The surface that the binder covered on its target, a thioesterase from Thauera, had three parts: an exposed strand near the start of the chain, a helix face rich in alanine, and the loop following that helix. The binder was a miniprotein of 93 residues.

Target sequence: MHALEVRLEYARDGAAKGLWRPPGGFLNGNGVVQGGFVGAVCDQIMAAAIASLAGARKFASINLQTTYHRPAMQEEYEVLAQVVRAGKRIAYLTAEVRRNDDVFVSCQSSVILQGGMAEPRDAD

Starting binder sequence: SQEAVFPASDANPEDPDEVRAEIEALRARGAEVVIDAPVVVFARMVGNLAFMLRFLFDNALRNSPPGTRIRIRLRIEDEGGRPYVVIDVTSSS

The predicted pose of the binder on its target:
């Protein structure tokens, strides 16, 4: 399996952070990271975020929506994910790919909580 | 190194046998797994422990040179009077 090469730094109570330098194989002919890989990296860090919630057991993605604000090059990025809301059956997550305070990509995802949350998490 | 931190909750405990099976599988894959309390204690405090253990190990392995030793430690930490389960993952070559 080809590695995404995102390094998870932490996952805590519904938030997660990774560091990512896209491998050269992920670039198109103009040196821009192909969007499918960005989505996969965000999905992986979001999975760590939701898995770090107390009381959540199993989860499965319903959707993944990705918005590309700026072209991402072969640089080092932070990938920040958080659970924005967790109800009994559905959680909503966001992730951002960032560098030097700029947001290059934002993602949103809804996941189904298989087995449910014992205690819904408050939104910010 | 990597860290996963879970506030303790007994509302959706995980099956300790599933957690033990995952720990055995990780050890078979070369992980050093150090556990500060019986597995059942952690499994009753966290609902995604097996998943997170596998996730952290796979992530550390994929981001490490071949031959890297991966150590996983499960411990309980008190933060402001609340217990937390902490998984620490360290890599050494």
């Amino acid at each position: 399996m080809h590695a995404l090469e995102v390094r998870l730094e932490y996952a805590r109570d519904g938030a997660a952070k990774g560091l990512w330098r896209p491998p050269g194989g992920f670039l198109n002919g103009n040196g821009v990271v192909q969007g499918g890989f960005v989505g996969a990296v965000c999905d992986q860090i979001m999975a760590a975020a939701i898995a770090s919630l107390a009381g959540a057991r199993k989860f499965a993605s319903i959707n993944l929506q990705t918005t590309y604000h700026r072209p991402a090059m072969q640089e080092e990025y932070e990938v920040l994910a958080q659970v924005v809301r967790a109800g009994k059956r559905i959680a909503y997550l966001t992730a951002e790919v960032r560098r030097n305070d700029d947001v290059f990509v934002s993602c949103q995802s809804s996941v189904i909580l298989q087995g449910g949350m014992a205690e819904p998490r408050d939104a910010d | 190194s990597q860290e996963a931190v879970f506030p303790a909750s007994d509302a959706n405990p995980e099956d300790p046998d599933e957690v033990r099976a995952e720990i055995e599988a990780l050890r078979a894959r070369g992980a050093e797994v150090v556990i500060d309390a019986p597995v059942v204690v952690f499994a009753r405090m966290v609902g995604n422990l097996a998943f997170m253990l596998r996730f952290l190990f796979d992530n550390a392995l994929r981001n490490s040179p071949p031959g890297t030793r991966i150590r996983i430690r499960l411990r309980i930490e008190d933060e402001g009077g609340r217990p937390y389960v902490v998984i620490d993952v360290t890599s050494s070559s």

All structures and binding effects described here were computed, and only experiments could confirm them.

In the starting model, the binder's first strand paired with the target's strand around E9 and A11. The binder's third helix lay across the target's helix and reached back to its V6 and L8, while binder loops met the target from A54 to R57. Each trial made one swap in the running best, the most favorably predicted design up to that point.

The predicted binding outcome for E79R, with the starting design as the point of comparison, was a large loss. E79, on the binder's third strand, had formed a salt bridge with the target's R12. With arginine there, no reliable bound arrangement emerged, probably because an attractive pair had become two positive charges facing each other.

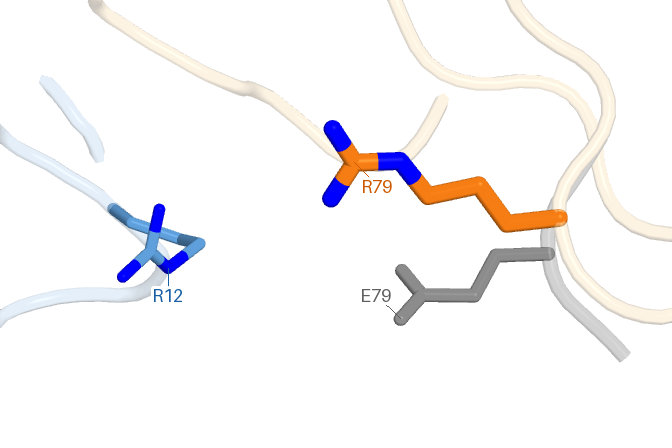
E79R beside the target's R12, with the old side chain in gray, the new one in orange and target residues in blue. Dashes in these pictures mark polar contacts in a single prediction; only those that persist from model to model count as bonds in the text.

With N48K, predicted binding went down sharply. Binder loop residue N48 had rested against the target's A51 and R57 and hydrogen-bonded to the backbone of A56 and R57. The lysine variant could not be placed with confidence. A long, positive side chain may have been a poor substitute for a compact amide, especially near the target's R57 and K58.

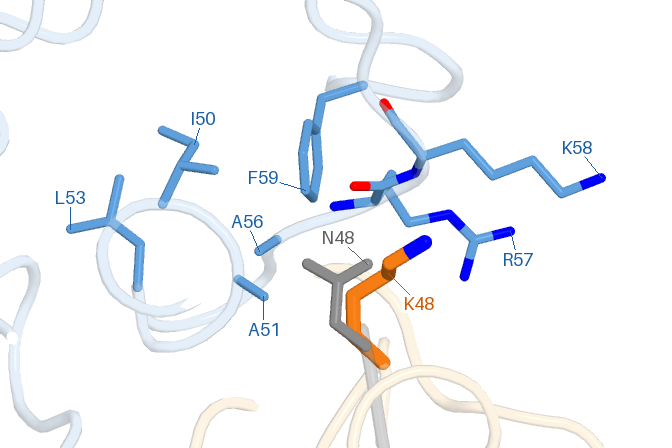
N48K with the target's I50, A51, L53, A56, R57, K58 and F59.

A50P was marked as a probable improvement in binding and became the running best. Neither residue, near the start of the binder's third helix, touched the target steadily. Nearby, binder N48 traded contact with the target's A51 for packing on A56 and K58 and lost its hydrogen bond to A56, while binder N12 lost one to G116. Proline often suits a helix's first turn and may have steadied the adjoining loop, though the contacts alone did not explain the gain.

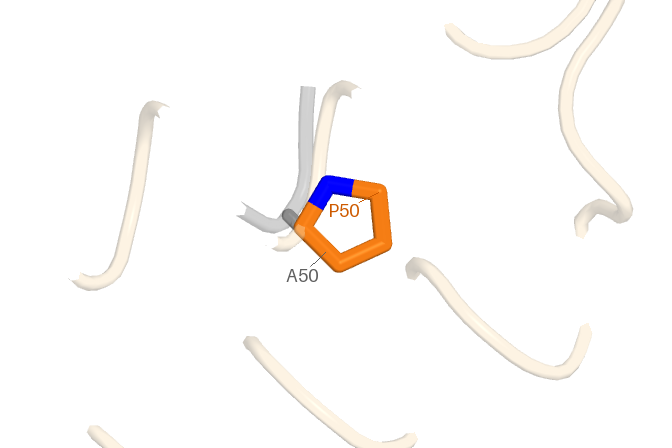
A50P, with no target residue close enough to be drawn.

A change was next made farther along that helix, R62E, and the predicted result was better binding, so it was carried forward. Arginine had only grazed the target's A3 and Q44. Glutamate packed against the target's A3 and E5 and hydrogen-bonded to the backbone of L4. A carboxylate can accept bonds from exposed backbone NH groups, which an arginine side chain cannot, and this likely helped secure the beginning of the target chain.

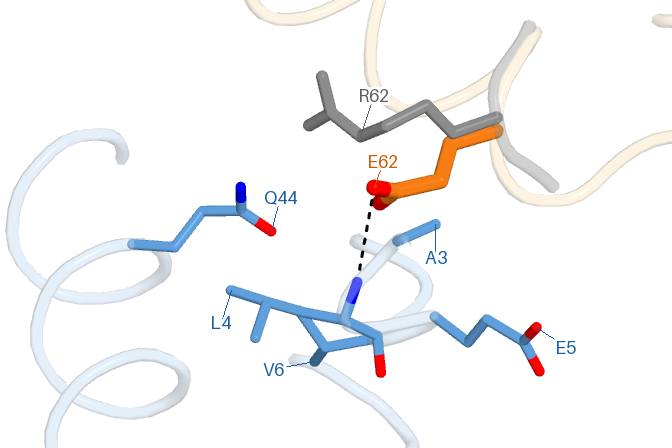
R62E with the target's A3, L4, E5, V6 and Q44.

Against the new running best, A11P brought a large predicted loss. This binder loop alanine had only brushed the target's G55, whereas proline packed on both A54 and G55, and binder N12 regained its bond to G116. However, binder V5 lost its backbone bond to the target's D13, and binder P7 and S9 left A54. The rigid ring apparently bought local contact at the expense of the preceding segment.

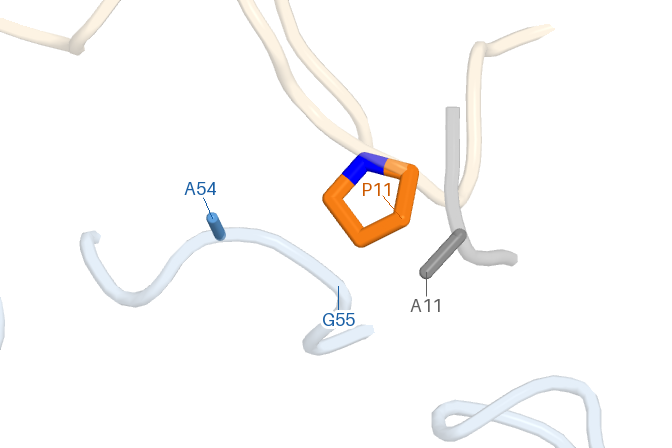
A11P with the target's A54 and G55.

What happened to predicted binding with N12I was a steep fall. The binder's loop asparagine had hydrogen-bonded to the backbone of the target's G55 and packed on G55 and R57. Isoleucine, branched and nonpolar, made no lasting contact. Binder V5 and P7 also lost their hold on the target's D13, and S9 on A54, suggesting that the effect spread back into the strand.

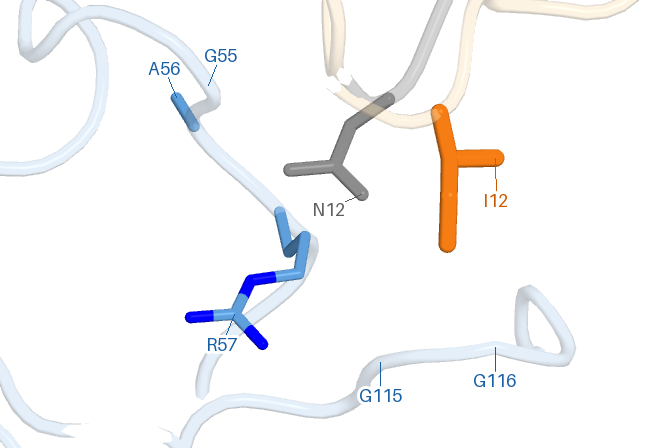
N12I with the target's G55, A56, R57, G115 and G116.

F6L, in the binder's first strand, probably made a better binder according to the prediction, and joined A50P and R62E in the running best. Leucine packed on the target's S52 just as phenylalanine had, while binder M52 lost contact with the target's A48. The smaller side chain may have fitted more comfortably against the helix, but no new contact accounted for the gain.

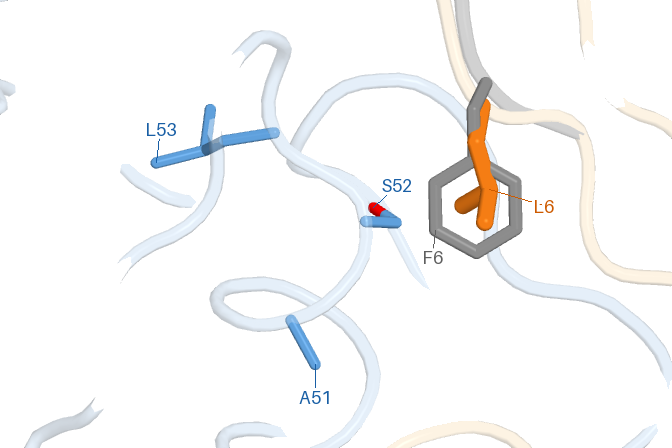
F6L with the target's A51, S52 and L53.

The binder then received Q2W, and the outcome was a large decline in predicted binding. Glutamine had hydrogen-bonded to the backbone of the target's L8, and tryptophan packed on L8 and E9 instead. Binder E3 lost its backbone pairing with the target's E9 and A11, and binder P7 slipped off D13. The bulky ring seemed to disturb the alignment of the paired strands.

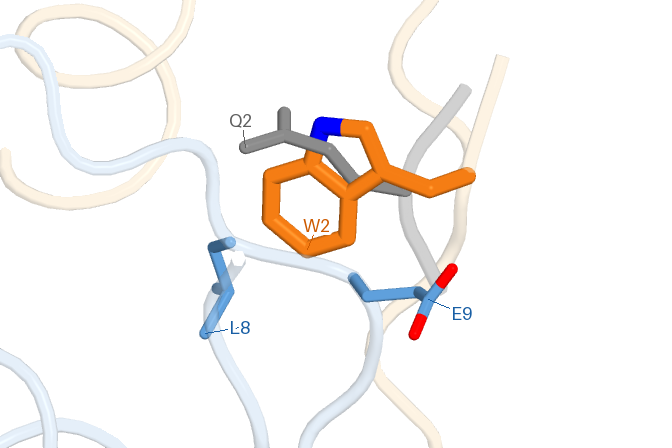
Q2W with the target's L8 and E9.

The computed outcome for E62P, relative to the running best, was a heavy loss. By this stage the binder's glutamate packed on the target's A3 and bonded to the backbone of L4 and E5. Proline kept none of this. Binder N63 also lost its packing on the target's E5 and its bond to V6, and P7 left D13. Besides removing the carboxylate, a proline this far along the helix probably distorted it.

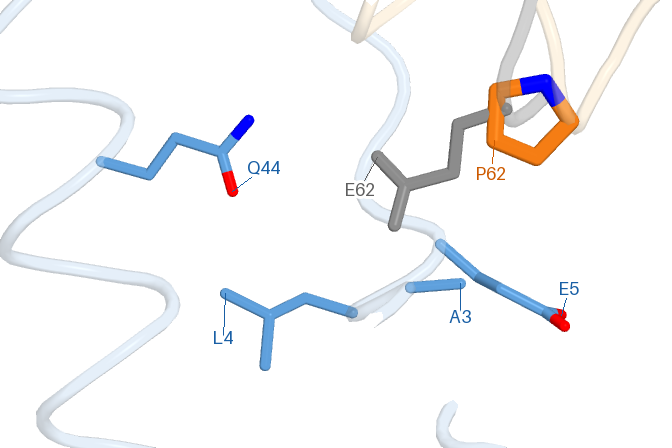
E62P with the target's A3, L4, E5 and Q44.

Predicted binding dropped steeply with F51A. From the binder's third helix, the phenylalanine had packed against the target's A51 and F59, and without it no dependable complex was found. A methyl group presumably could not fill the space that the ring had occupied on this hydrophobic patch.

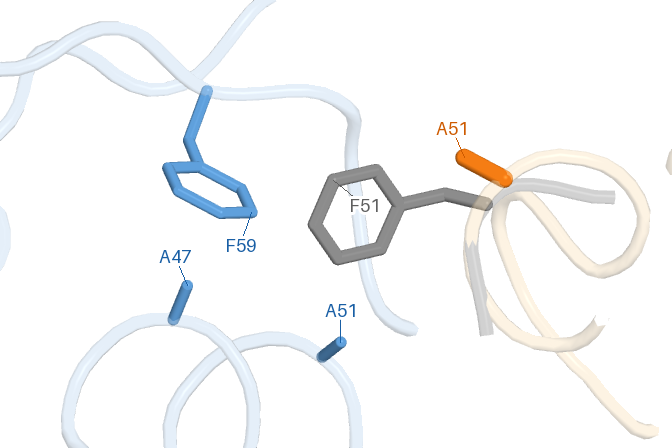
F51A laid onto the earlier design's pose, with the target's A47, A51 and F59.

V5T was judged likely to be a much weaker binder. Like valine, threonine in the binder's first strand packed on the target's R12 and paired with the backbone of A11, but the backbone bond to D13 disappeared. Binder N12 gained packing on the target's G55. Although the two side chains have nearly the same shape, a hydroxyl may have been less suited than a methyl to lying along the arginine's hydrocarbon stem.

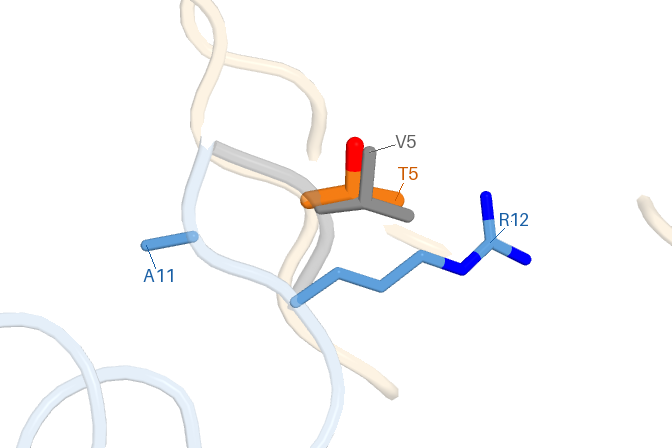
V5T with the target's A11 and R12.

Another swap, N48A, led to a large decline in modelled binding. In the running best, binder N48 packed on the target's A56, R57 and K58 and bonded to the backbone of R57. Alanine retained only the contact with A56. Taken with the lysine result, this suggested that the site needed a compact polar group able to reach the loop's backbone.

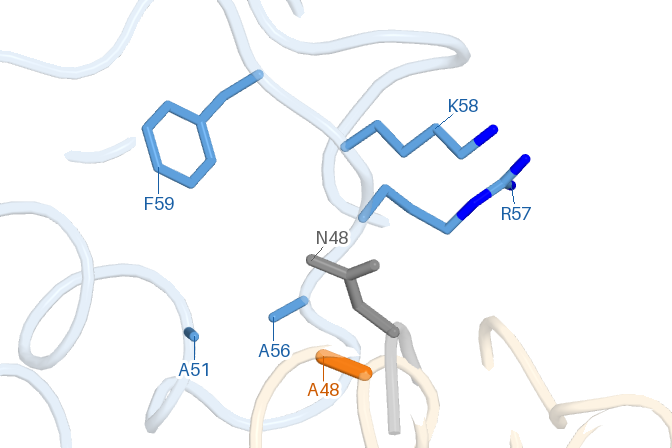
N48A with the target's A51, A56, R57, K58 and F59.

For N59D, the predicted outcome against the running best was a large loss. The asparagine, on the binder's third helix, had bonded to the backbone of the target's V6 and L8 and packed on L8. The aspartate variant had no trustworthy placement. An amide both donates and accepts hydrogen bonds, whereas a carboxylate only accepts, so the swap may have left a negative charge facing a backbone carbonyl.

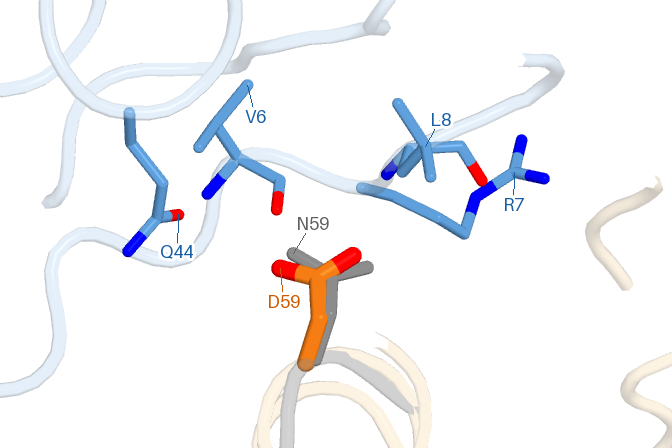
N59D laid onto the earlier design's pose, with the target's V6, R7, L8 and Q44.

Binding was predicted to go down with N12A. Alanine touched the target's G55 but gave up the asparagine's hydrogen bond to that residue and its packing on R57. Both replacements at this binder position lacked the amide, which plausibly explained their shared direction. The penalty was milder than with isoleucine, perhaps because alanine left the binder's first strand undisturbed.

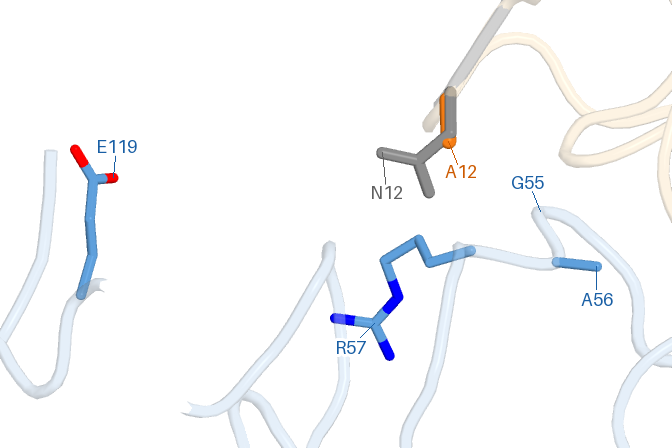
N12A with the target's G55, A56, R57 and E119.

S1V registered in the prediction as a probably weaker binder. The serine at the binder's tip had only skimmed the target's R7, L8 and E9, and valine likewise skimmed R7 and E9. Such faint contacts offered no clear explanation.

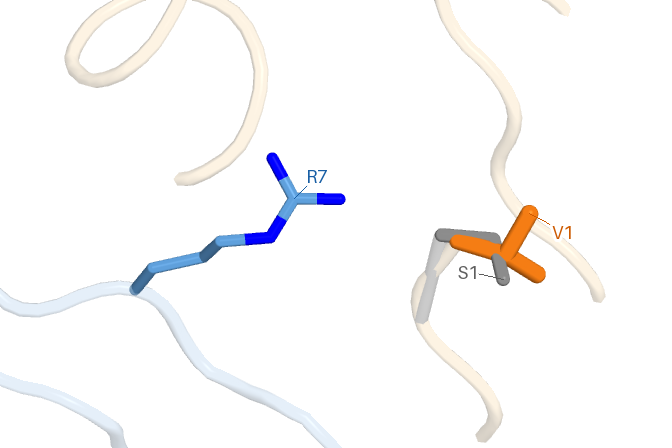
S1V with the target's R7.

A swap was made in the binder's third helix, N63T, and predicted binding declined greatly. Threonine preserved the asparagine's packing on the target's E5 and R7 but lost the hydrogen bond to the backbone of V6. Its shorter, branched side chain probably could not place a polar group where the amide had been.

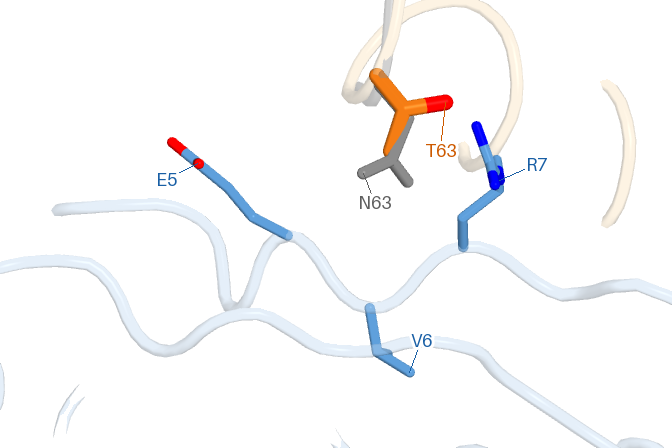
N63T with the target's E5, V6 and R7.

Compared with the running best, A4P gave a large computed loss. The alanine had scarcely touched the target's A11, yet the proline variant yielded no convincing bound structure. This position lay between binder E3 and V5, which both paired with the target's backbone. Proline lacks a backbone NH and restricts the chain's angles, so it likely disrupted the strand that presented them.

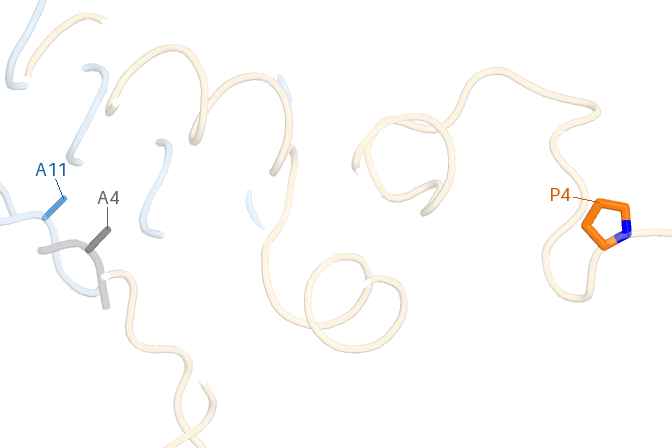
A4P laid onto the earlier design's pose, with the target's A11.

With N63Y, expected binding fell a long way. Tyrosine packed on and hydrogen-bonded to the target's E5, V6 and R7, a broader engagement than asparagine's, and binder N12 gained packing on G55. However, binder E62 lost its bond to the target's L4. The large ring may have displaced its neighbor, though the contacts did not fully explain so large a penalty.

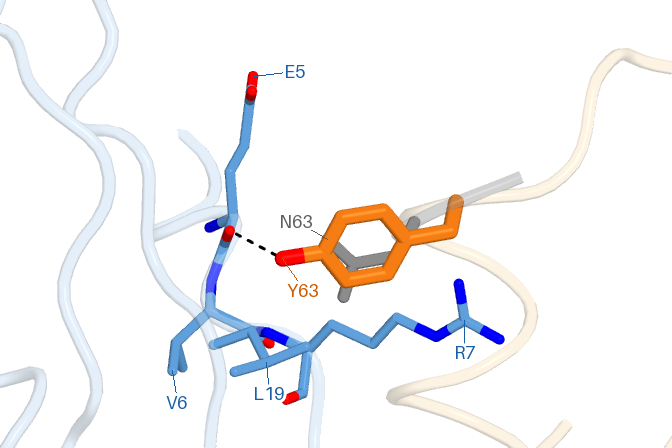
N63Y with the target's E5, V6, R7 and L19.

S1D was assessed as probably weakening predicted binding. Aspartate at the binder's tip only grazed the target's L8 and E9, while binder N12 gained packing on the target's G55 and binder F51 on its A47. Repulsion from E9 was conceivable, but neutral valine had also fared worse, and the preference for serine remained unexplained.

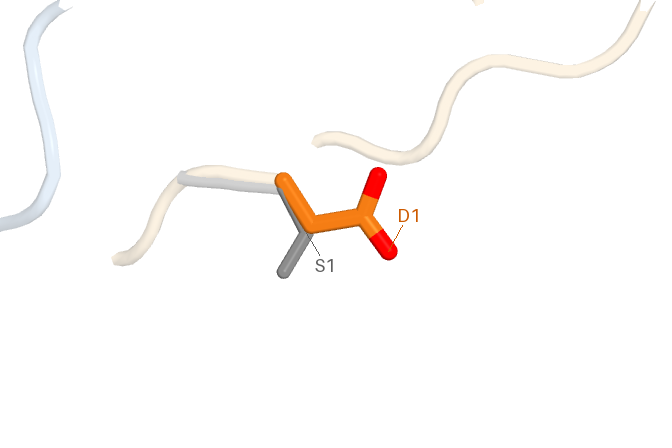
S1D, with no target residue close enough to be drawn.

The best design overall carried F6L/A50P/R62E. It was predicted to bind far better than the starting design, and its interface was modelled with confidence.

Final binder sequence: SQEAVLPASDANPEDPDEVRAEIEALRARGAEVVIDAPVVVFARMVGNLPFMLRFLFDNALENSPPGTRIRIRLRIEDEGGRPYVVIDVTSSS

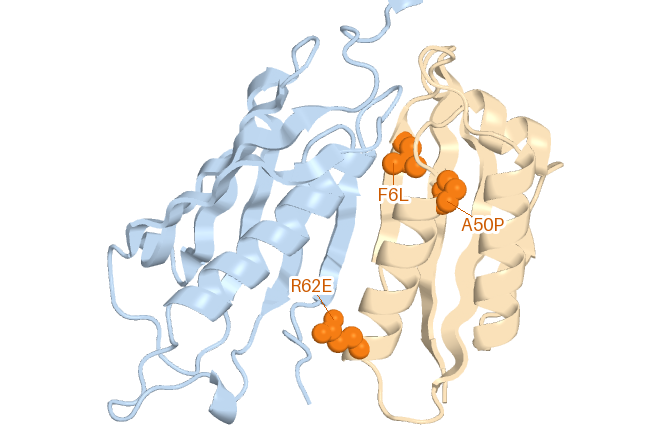
The whole final complex, with the target in pale blue, the binder in pale orange and the side chains that differ from the start as orange spheres.

The predictions favored a binder that satisfied this target's exposed backbone. Along the target's strand, that meant an intact partner strand, with binder E3 and V5 pairing to E9, A11 and D13, a nonpolar side chain at binder position 5, and glutamine at position 2 bonding to L8. From the binder's helix, asparagines at 59 and 63 and glutamate at 62 served the target's backbone between L4 and L8. Asparagines at binder positions 12 and 48 did the same for the target's loop at G55 and R57.

Between these polar anchors, the models favored hydrophobic cover for the target's helix. Binder F51 lay on the target's A51 and F59, leucine was preferred to phenylalanine at binder position 6, and binder M52 and F55, never varied, completed the patch. An acidic residue at binder position 79 complemented the target's R12, and serine remained the preferred first residue.

The predictions disfavored positive charge at binder positions 48 and 79, loss of the anchoring amides or the ring at 51, and bulky aromatics at 2 and 63, even when these added contacts. Proline was favored at the start of the binder's helix, at position 50, but not in the pairing strand, the loop after it or the far end of the helix.